# Fitting a nanobody to a cystatin surface

The nanobody in this tutorial covers a largely nonpolar surface of a cystatin domain-containing protein. Beta strands supply aromatic and branched side chains, along with backbone groups available for hydrogen bonds, and short helical segments flank them. All effects on binding described here, like the structures behind them, are predicted rather than measured.

Target sequence: MSLPTIFSPFFLQVKPQLESRENETYNIFTAIIYRTQVVAGINYFIKVQSSDNEYIHLRIFQALPQENQDPSLTDYQTGKTRDDPLVYF

Starting nanobody: QVQLVESGGGLVQPGGSLRLSCAASGFAFILYPMNWVRQPPGKGLEWVSGIFALVEMSTYADSVEGRFTIIRDNDKKMVYLQMTSLKTEDTAVYYCAKDDGGEHDLRKGTPSFDSEGQGTQVTVSS

Co-folded model of the target and the binder:
């Protein structure tokens, strides 16, 4: 029994946003790799494993602290593999 | 002129504790994830821990999870590594590192870093 430690407020906010857009429930939602892009805040690009052989690349925007905004899923790409590189989109 | 200055290392016995500090300057600190990496004697760099920018998320290598805590103070532009239950295999020079925009594995970090200070020596010896 080894559970990923992705119960942070960040992932708890993002997972439902994806599930709503895909009309799915993900029993596996494990972040694998990430990279960042500085904008007026930060874009986080995260590869998430959604099943044994399925991966999704997420783009999540986090505004600067003074805007007091929750992370927002702004785009995503389904049908990815483990070896697909995480490129900006 | 990014500058990262590590301090707080020393000689401790196994089971002991230390807190490392990293003073950052020359960049918009709040916008960049920060990391600790270490170089054990005669070995290459090894990622230890990372902390996200703007969100509450910290990551740890398997070998230190549960024993080390990474902390950032955006007002003071400081990163800390609180180490407890130290083991002889934790002996290394510890560096803090600014995120470079490359890919980070959430469990293994990244194998290379371009921005690091002189480091601080941690020696765990019985």

The binder starts with three loops on this surface. CDR1, around residues 30–33, meets target T36, V38 and P65. CDR2, around 52–57, lies against a patch that includes target F10, I42 and Y44. CDR3, from residue 99, follows the target strand running from A31 to T36.

Each candidate is made from the current lead, the best design so far, and compared with it. Target residues are labelled as such, and all others belong to the binder.

## The binding loops and the target's sheet

Q: What does P33I/A53P/L54F/E56D do to the starting design?

A: This candidate is expected to be a weaker binder. In the lead, P33 rests on target T36, the A53 backbone hydrogen-bonds to target Y44, and L54 nestles among target G41, I42, Q62 and P65, while E56 only grazes the surface. The candidate cannot be placed reliably on the target, so the responsible replacement is unknown.

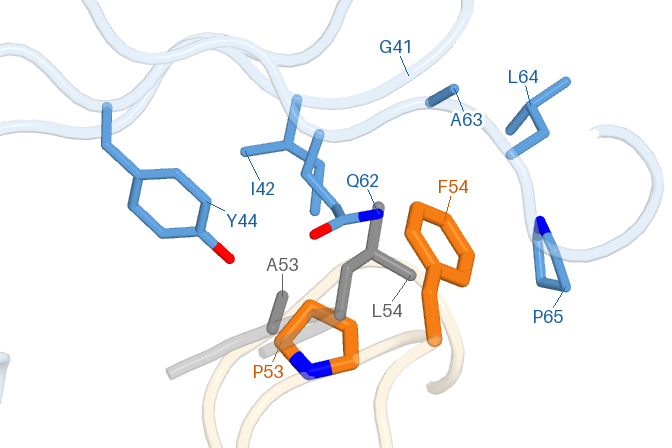
L54F and A53P, with old side chains in gray and new ones in orange, are shown near target I42, Y44, Q62 and P65 in blue. Here and below, any dashes link polar atoms that lie close in one sampled model; the description keeps to bonds found in a majority of the models.

Q: How does L106V, in CDR3, fare?

A: Weaker binding is expected. Leucine lies along target A31, I32, I33 and Y34. Valine keeps the backbone hydrogen bond with target I32 but, being shorter, packs against only target A31 and I32. Hydrogen bonds from G101 to target R35 and from E103 to target L86 also disappear, suggesting that leucine's reach helps seat the loop.

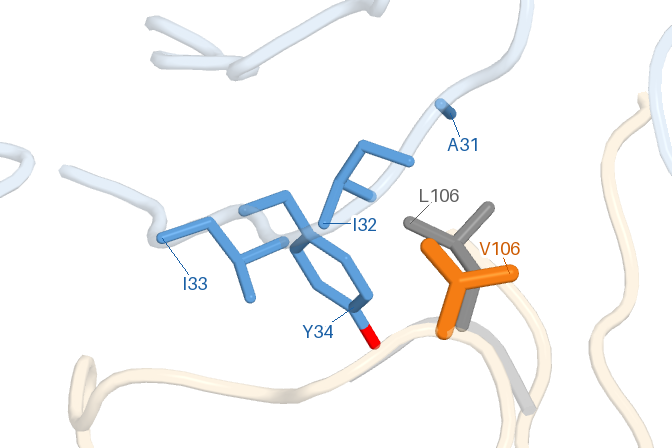
L106V is shown beside target A31, I32, I33 and Y34.

Q: What follows from P33V/L54F/V55Q/P111A?

A: The result is expected to be a much weaker binder. Besides altering the packing residues P33 and L54, it puts a polar amide where V55 meets target F10 and Q62. P111 has no lasting contact. Disrupted nonpolar packing is plausible, but there is no dependable model of the complex to confirm it.

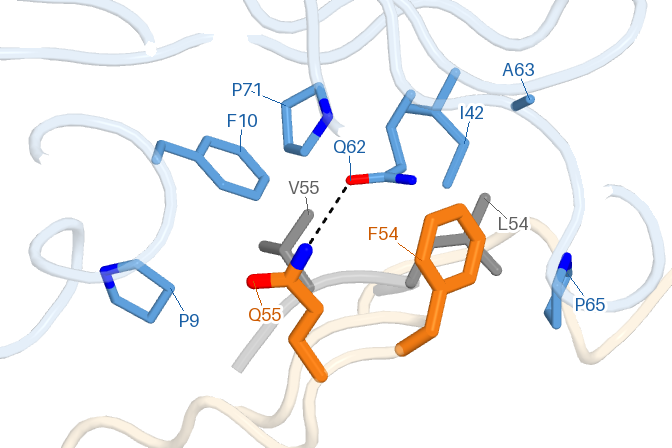
L54F and V55Q appear with target F10, I42, Q62 and P65.

Q: What about L31N/F52L?

A: The pair is expected to bind much more weakly. In the lead, L31 touches target V38, and F52 sits among the rings of target F10, Y34 and Y44. Both replacements reduce hydrophobic surface, but the candidate's placement is uncertain and their effects cannot be separated.

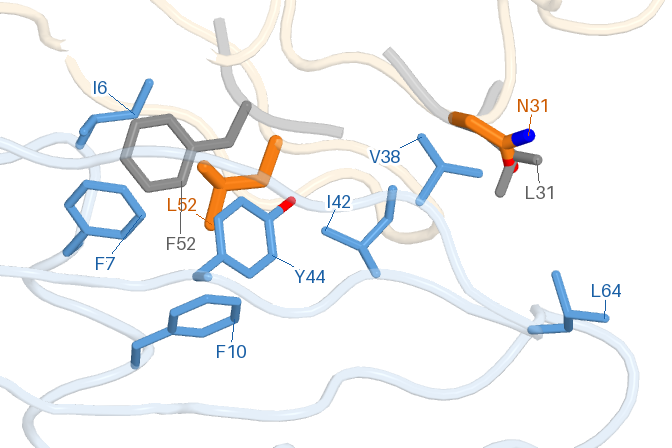
F52L and L31N are drawn with target F7, F10, V38 and Y44.

Q: How does L54F/G101W/H104Y/L106N compare?

A: A far weaker binder is expected, with no trustworthy bound arrangement. The lead's G101 backbone bonds to target R35 and Y88, while H104 and L106 pair with the backbone of target Y34 and I32. Tryptophan may not fit where glycine does, and asparagine is a poor stand-in for leucine's packing, though neither idea is tested alone.

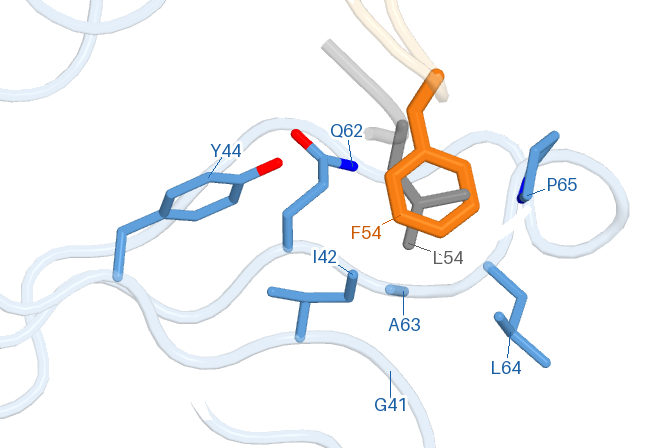
L54F is shown among target G41, I42, Q62 and P65.

Q: What is the effect of L31W/L54Y/G102F/D105S?

A: It is expected to weaken binding greatly. Large rings replace the leucines facing target V38 and I42, as well as a glycine that skims target Y34 and R35. Serine shortens the side chain facing target I33. Crowding is one possible cause, although the new contacts cannot be determined.

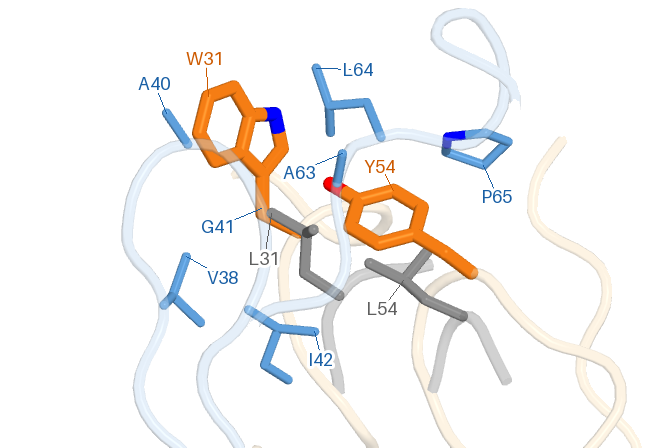
L54Y and L31W appear near target V38, I42, L64 and P65.

Q: Where does I30Y/F52K leave the design?

A: It is expected to be a much weaker binder, so the starting design remains the current lead. There, I30 leans on target P65 and F52 occupies the aromatic patch. Burying lysine's charge among those rings would probably be costly, but no reliable complex emerges and I30Y may contribute.

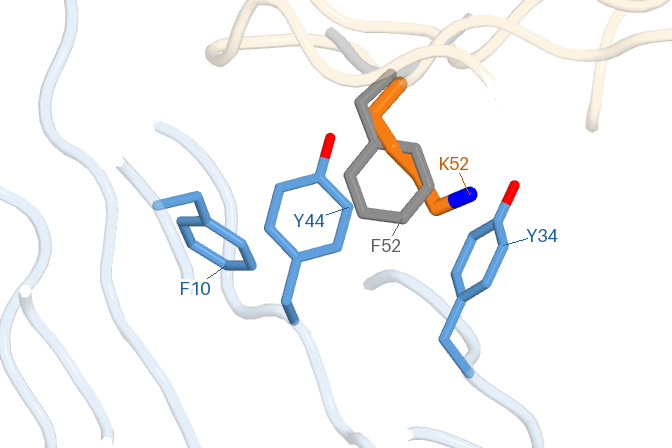
F52K, with the variant laid onto the earlier design's pose, is shown against target F10, Y34 and Y44.

## Around target Y34 and T36

Q: What happens with D99Y, at the start of CDR3?

A: This candidate is expected to be a stronger binder and becomes the current lead. Aspartate hydrogen-bonds to target T36, whereas tyrosine bonds to that residue's backbone and packs against target Y34 and T36. Elsewhere, P33 shifts from target T36 to Y34, V55 gains target Y44 and E56 gains target P9, while L31 and Y32 ease off target V38. In this setting, the added packing seems to outweigh the losses.

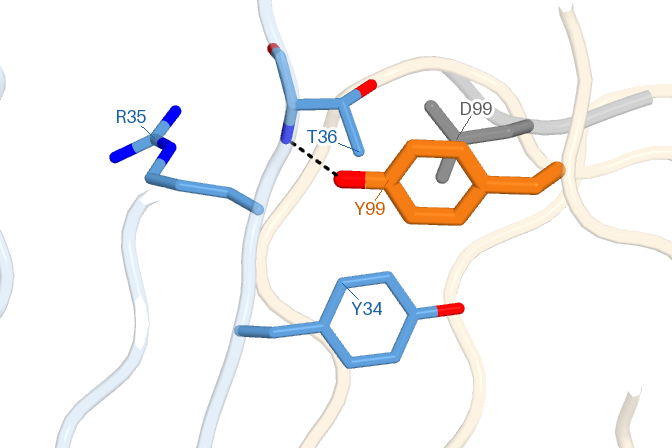
D99Y is shown beside target Y34, R35 and T36.

Q: How does this lead respond to L54F/V55Q/Y99D/P111A?

A: Binding is expected to be much weaker. The candidate gives up the tyrosine on target Y34 and T36 and changes both L54 and V55, which cover the area around target I42, Y44 and Q62. Its binding geometry is unresolved, as it was when L54F, V55Q and P111A last appeared together.

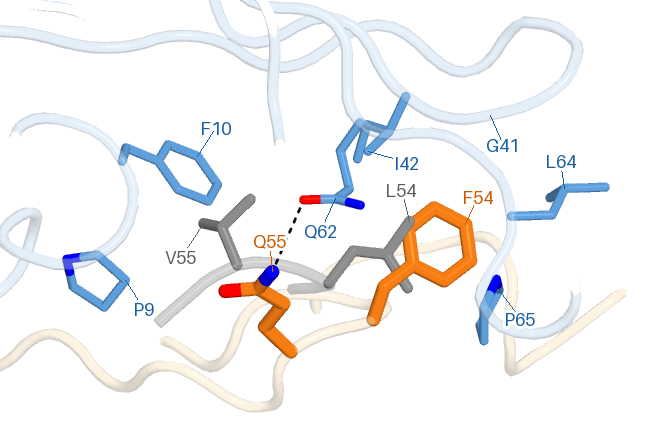
L54F and V55Q are drawn with target F10, I42, Q62 and L64.

Q: What does A53K/T59L/Y99H/L106M bring?

A: A much weaker binder is the expectation. A long, charged side chain replaces the alanine beside target Y44, and the strand contacts Y99 and L106 both change. T59 has no stable contact to lose. Without a credible bound structure, the cause stays open.

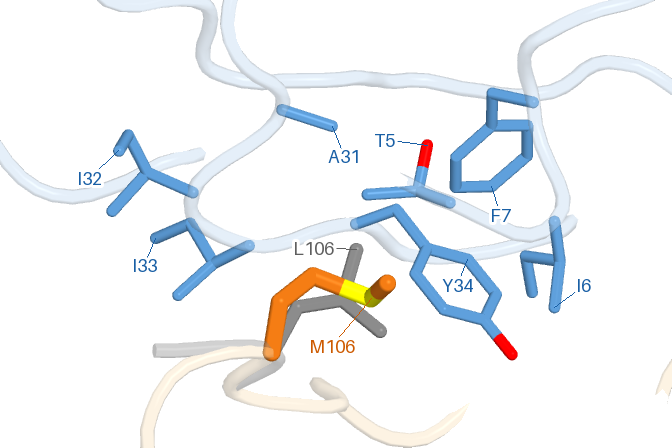
L106M appears near target I6, A31, I32 and Y34.

Q: And L31M/P33I/F52Y/L54H?

A: This set is expected to bind far more weakly. L31 only brushes the target in this lead, and P33 rests on target Y34. F52Y and L54H bring polar groups into largely nonpolar sites, which may be unfavorable, but the prediction is too uncertain to show their contacts.

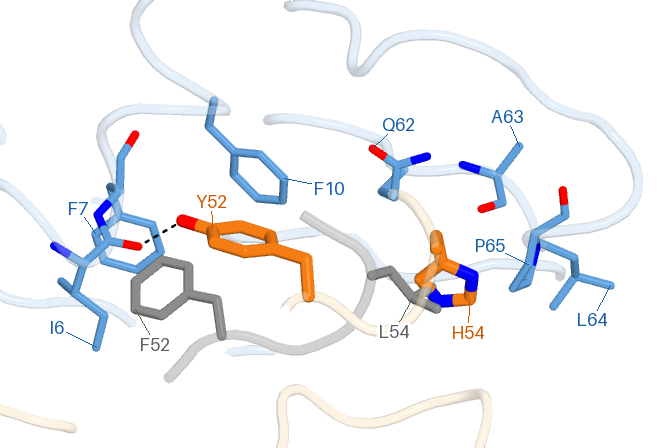
L54H and F52Y are shown with target F7, F10, Q62 and P65.

Q: What comes of E56Q/H104L?

A: The candidate is expected to be a much weaker binder. Q56 preserves the packing on target P9 and the backbone bond with target F10. L104 keeps its packing and backbone pairing with target Y34 but lacks histidine's additional hydrogen bond to it. Y99 also loses its bond to target T36 and R107 leaves target I32, although L31 regains target V38. The lost hydrogen bonds may matter, but so may the charge removed at 56.

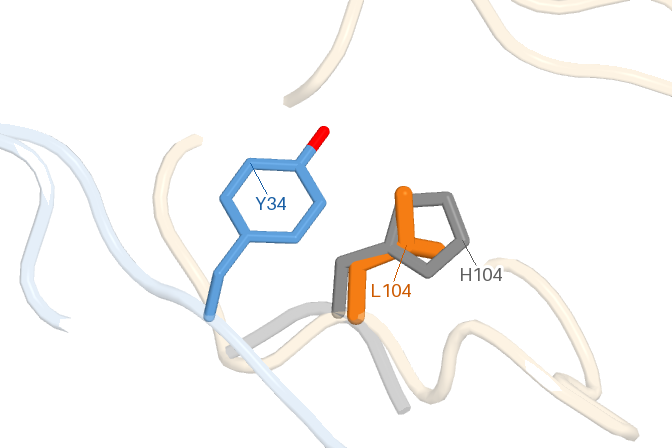
H104L is shown against target Y34.

## The aromatic patch and the rim

Q: How does F52L/R107E turn out?

A: It is expected to be a stronger binder, and both replacements join Y99 in the current lead. L52 keeps target Y34 and Y44 while trading target F10 for I6 and F7. E107 still packs against target I32, adds a backbone bond to it, and forms a salt bridge with target R82. Swapping a positive charge for a negative one near that arginine is an appealing explanation, though the pair is not separated.

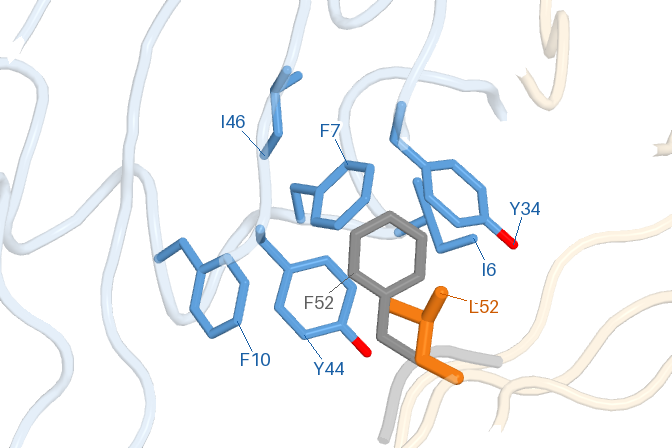
F52L appears among target I6, F7, F10, Y34 and Y44.

Q: What does I30V/Y32T/L54G/G102Y do?

A: Much weaker binding is expected. The candidate trims I30 and Y32, which touch target P65 and V38 respectively, removes the L54 side chain and adds bulk at G102. Lost packing is a reasonable guess, since no bound position is predicted with confidence.

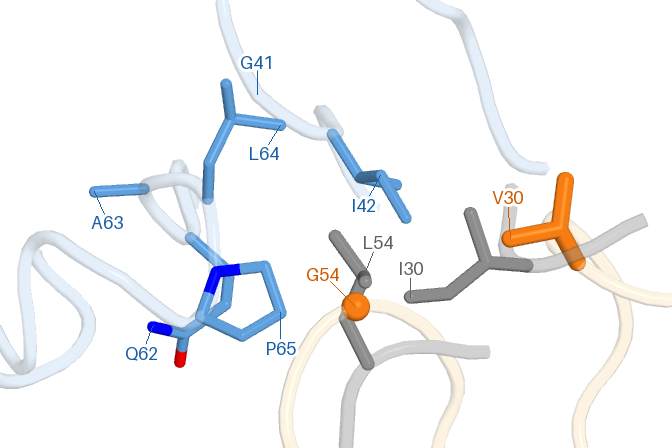
L54G and I30V are drawn near target I42, Q62, L64 and P65.

Q: What is the outcome of I30E/L52F/E107R/P111A?

A: This candidate is expected to be a weaker binder. E30 loses isoleucine's contact with target P65, F52 returns to target F10, and position 111 stays clear of the interface. R107 merely skims target M1 and S2, and the salt bridges from both 105 and 107 to target R82 vanish. That fits a preference for negative charge here, though the loss at 30 could also contribute.

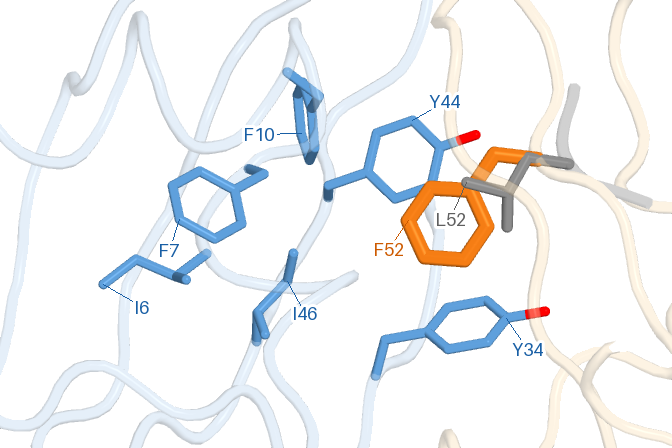
L52F is shown with target I6, F7, F10, Y34 and Y44.

Q: How does the lead take P33E/G102A/D105N/E107D?

A: The result is expected to bind much more weakly. E33 gains a hydrogen bond to target Y34, and A102 stays as marginal as glycine. N105 remains on target I33 but loses the salt bridge to target R82, while the shorter D107 keeps its bridge but loses target I32. L52 also slips off target Y34, and Y99 loses its bond to target T36. These scattered losses apparently outweigh the gains.

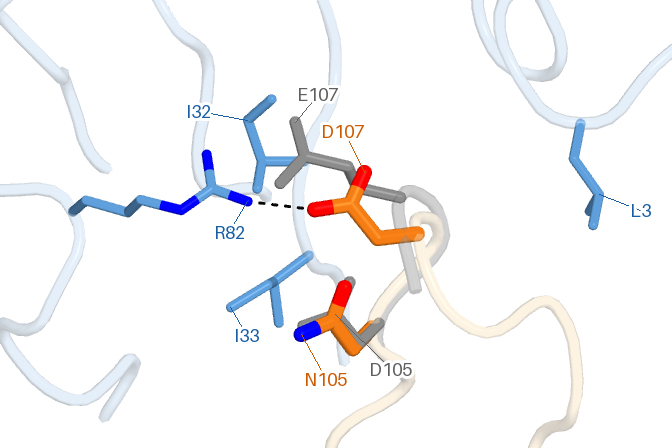
E107D and D105N appear beside target I32, I33 and R82.

Q: What about Y32R/L52F/S58T/Y99D?

A: A stronger binder is expected, and it becomes the current lead. F52 again meets target F10, Y34 and Y44, D99 hydrogen-bonds to target T36, and E56 recovers its backbone bond with target F10. R32 touches target V38 more lightly than tyrosine does, and T58 has no persistent contact. The contacts do not clearly explain the gain. Since D99Y helps on its own earlier, either its value depends on context or the other replacements compensate for reversing it.

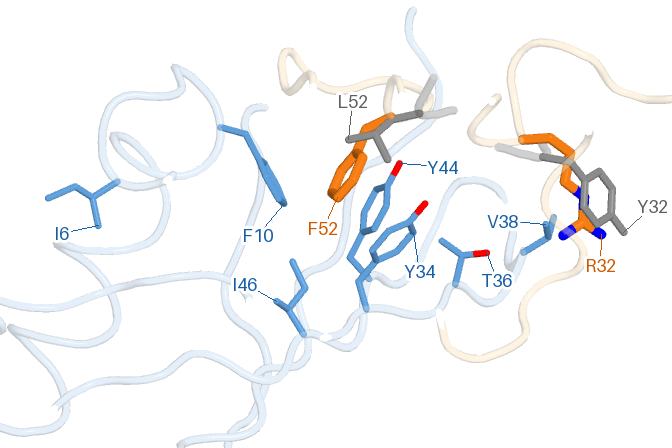
L52F and Y32R are shown with target F10, Y34, T36, V38 and Y44.

Q: What follows from E56P/D100N/P111A/F113I?

A: This candidate is expected to be a far weaker binder and is set aside. P56 loses the backbone bond with target F10 and most of the contact with target P9, perhaps because proline constrains the backbone and has no amide hydrogen. The other replaced positions make no lasting target contact before or after, yet E103 loses its hold on target L86, so they may influence the shape of CDR3.

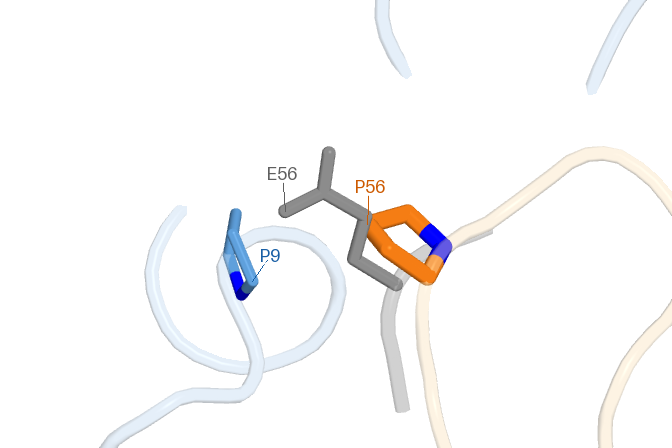
E56P is shown next to target P9.

## The whole interface

The best design overall is the lead produced by Y32R/L52F/S58T/Y99D. With positions 52 and 99 back at their original residues, it differs from the start by Y32R/S58T/R107E. It is expected to be a much stronger binder than the start, and its interface is modelled with confidence.

Final nanobody: QVQLVESGGGLVQPGGSLRLSCAASGFAFILRPMNWVRQPPGKGLEWVSGIFALVEMTTYADSVEGRFTIIRDNDKKMVYLQMTSLKTEDTAVYYCAKDDGGEHDLEKGTPSFDSEGQGTQVTVSS

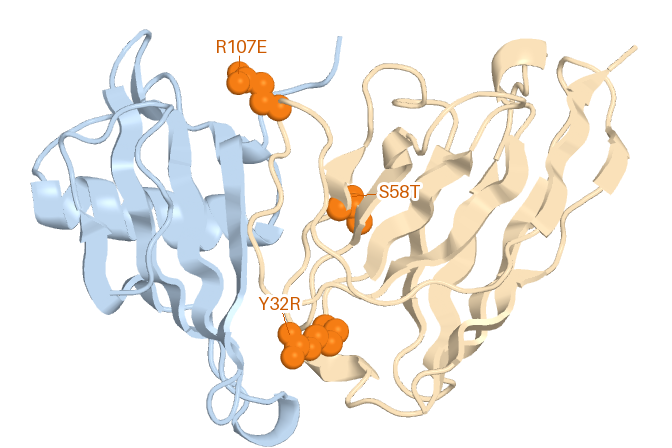
The final complex shows the target in pale blue, the binder in pale orange, and the side chains that differ from the start as orange spheres.

The predictions favor a hydrophobic center in CDR2. Position 52 takes phenylalanine, or leucine in some settings, against target Y34 and Y44. L54 fits between target I42 and P65, with V55 and M57 covering target F10. Every candidate that replaces L54 fares worse, although none changes it alone. In CDR1, nonpolar I30, L31 and P33 extend the packing.

They also favor preserving the backbone hydrogen bonds of A53, E56, G101, H104 and L106. Leucine is preferred to valine at 106, and histidine at 104 offers an extra hydrogen bond to target Y34. Either aspartate or tyrosine at 99 can bond to target T36. At the rim, the favored arrangement has E103 on target L86 and acidic D105 and E107 paired with target R82.

The changes to avoid, judging mostly from combined replacements, are rings or glycine at 54, charged or polar groups at 52 and 55, proline at 53 or 56, bulk at 101 and 102, and the loss of negative charge facing target R82.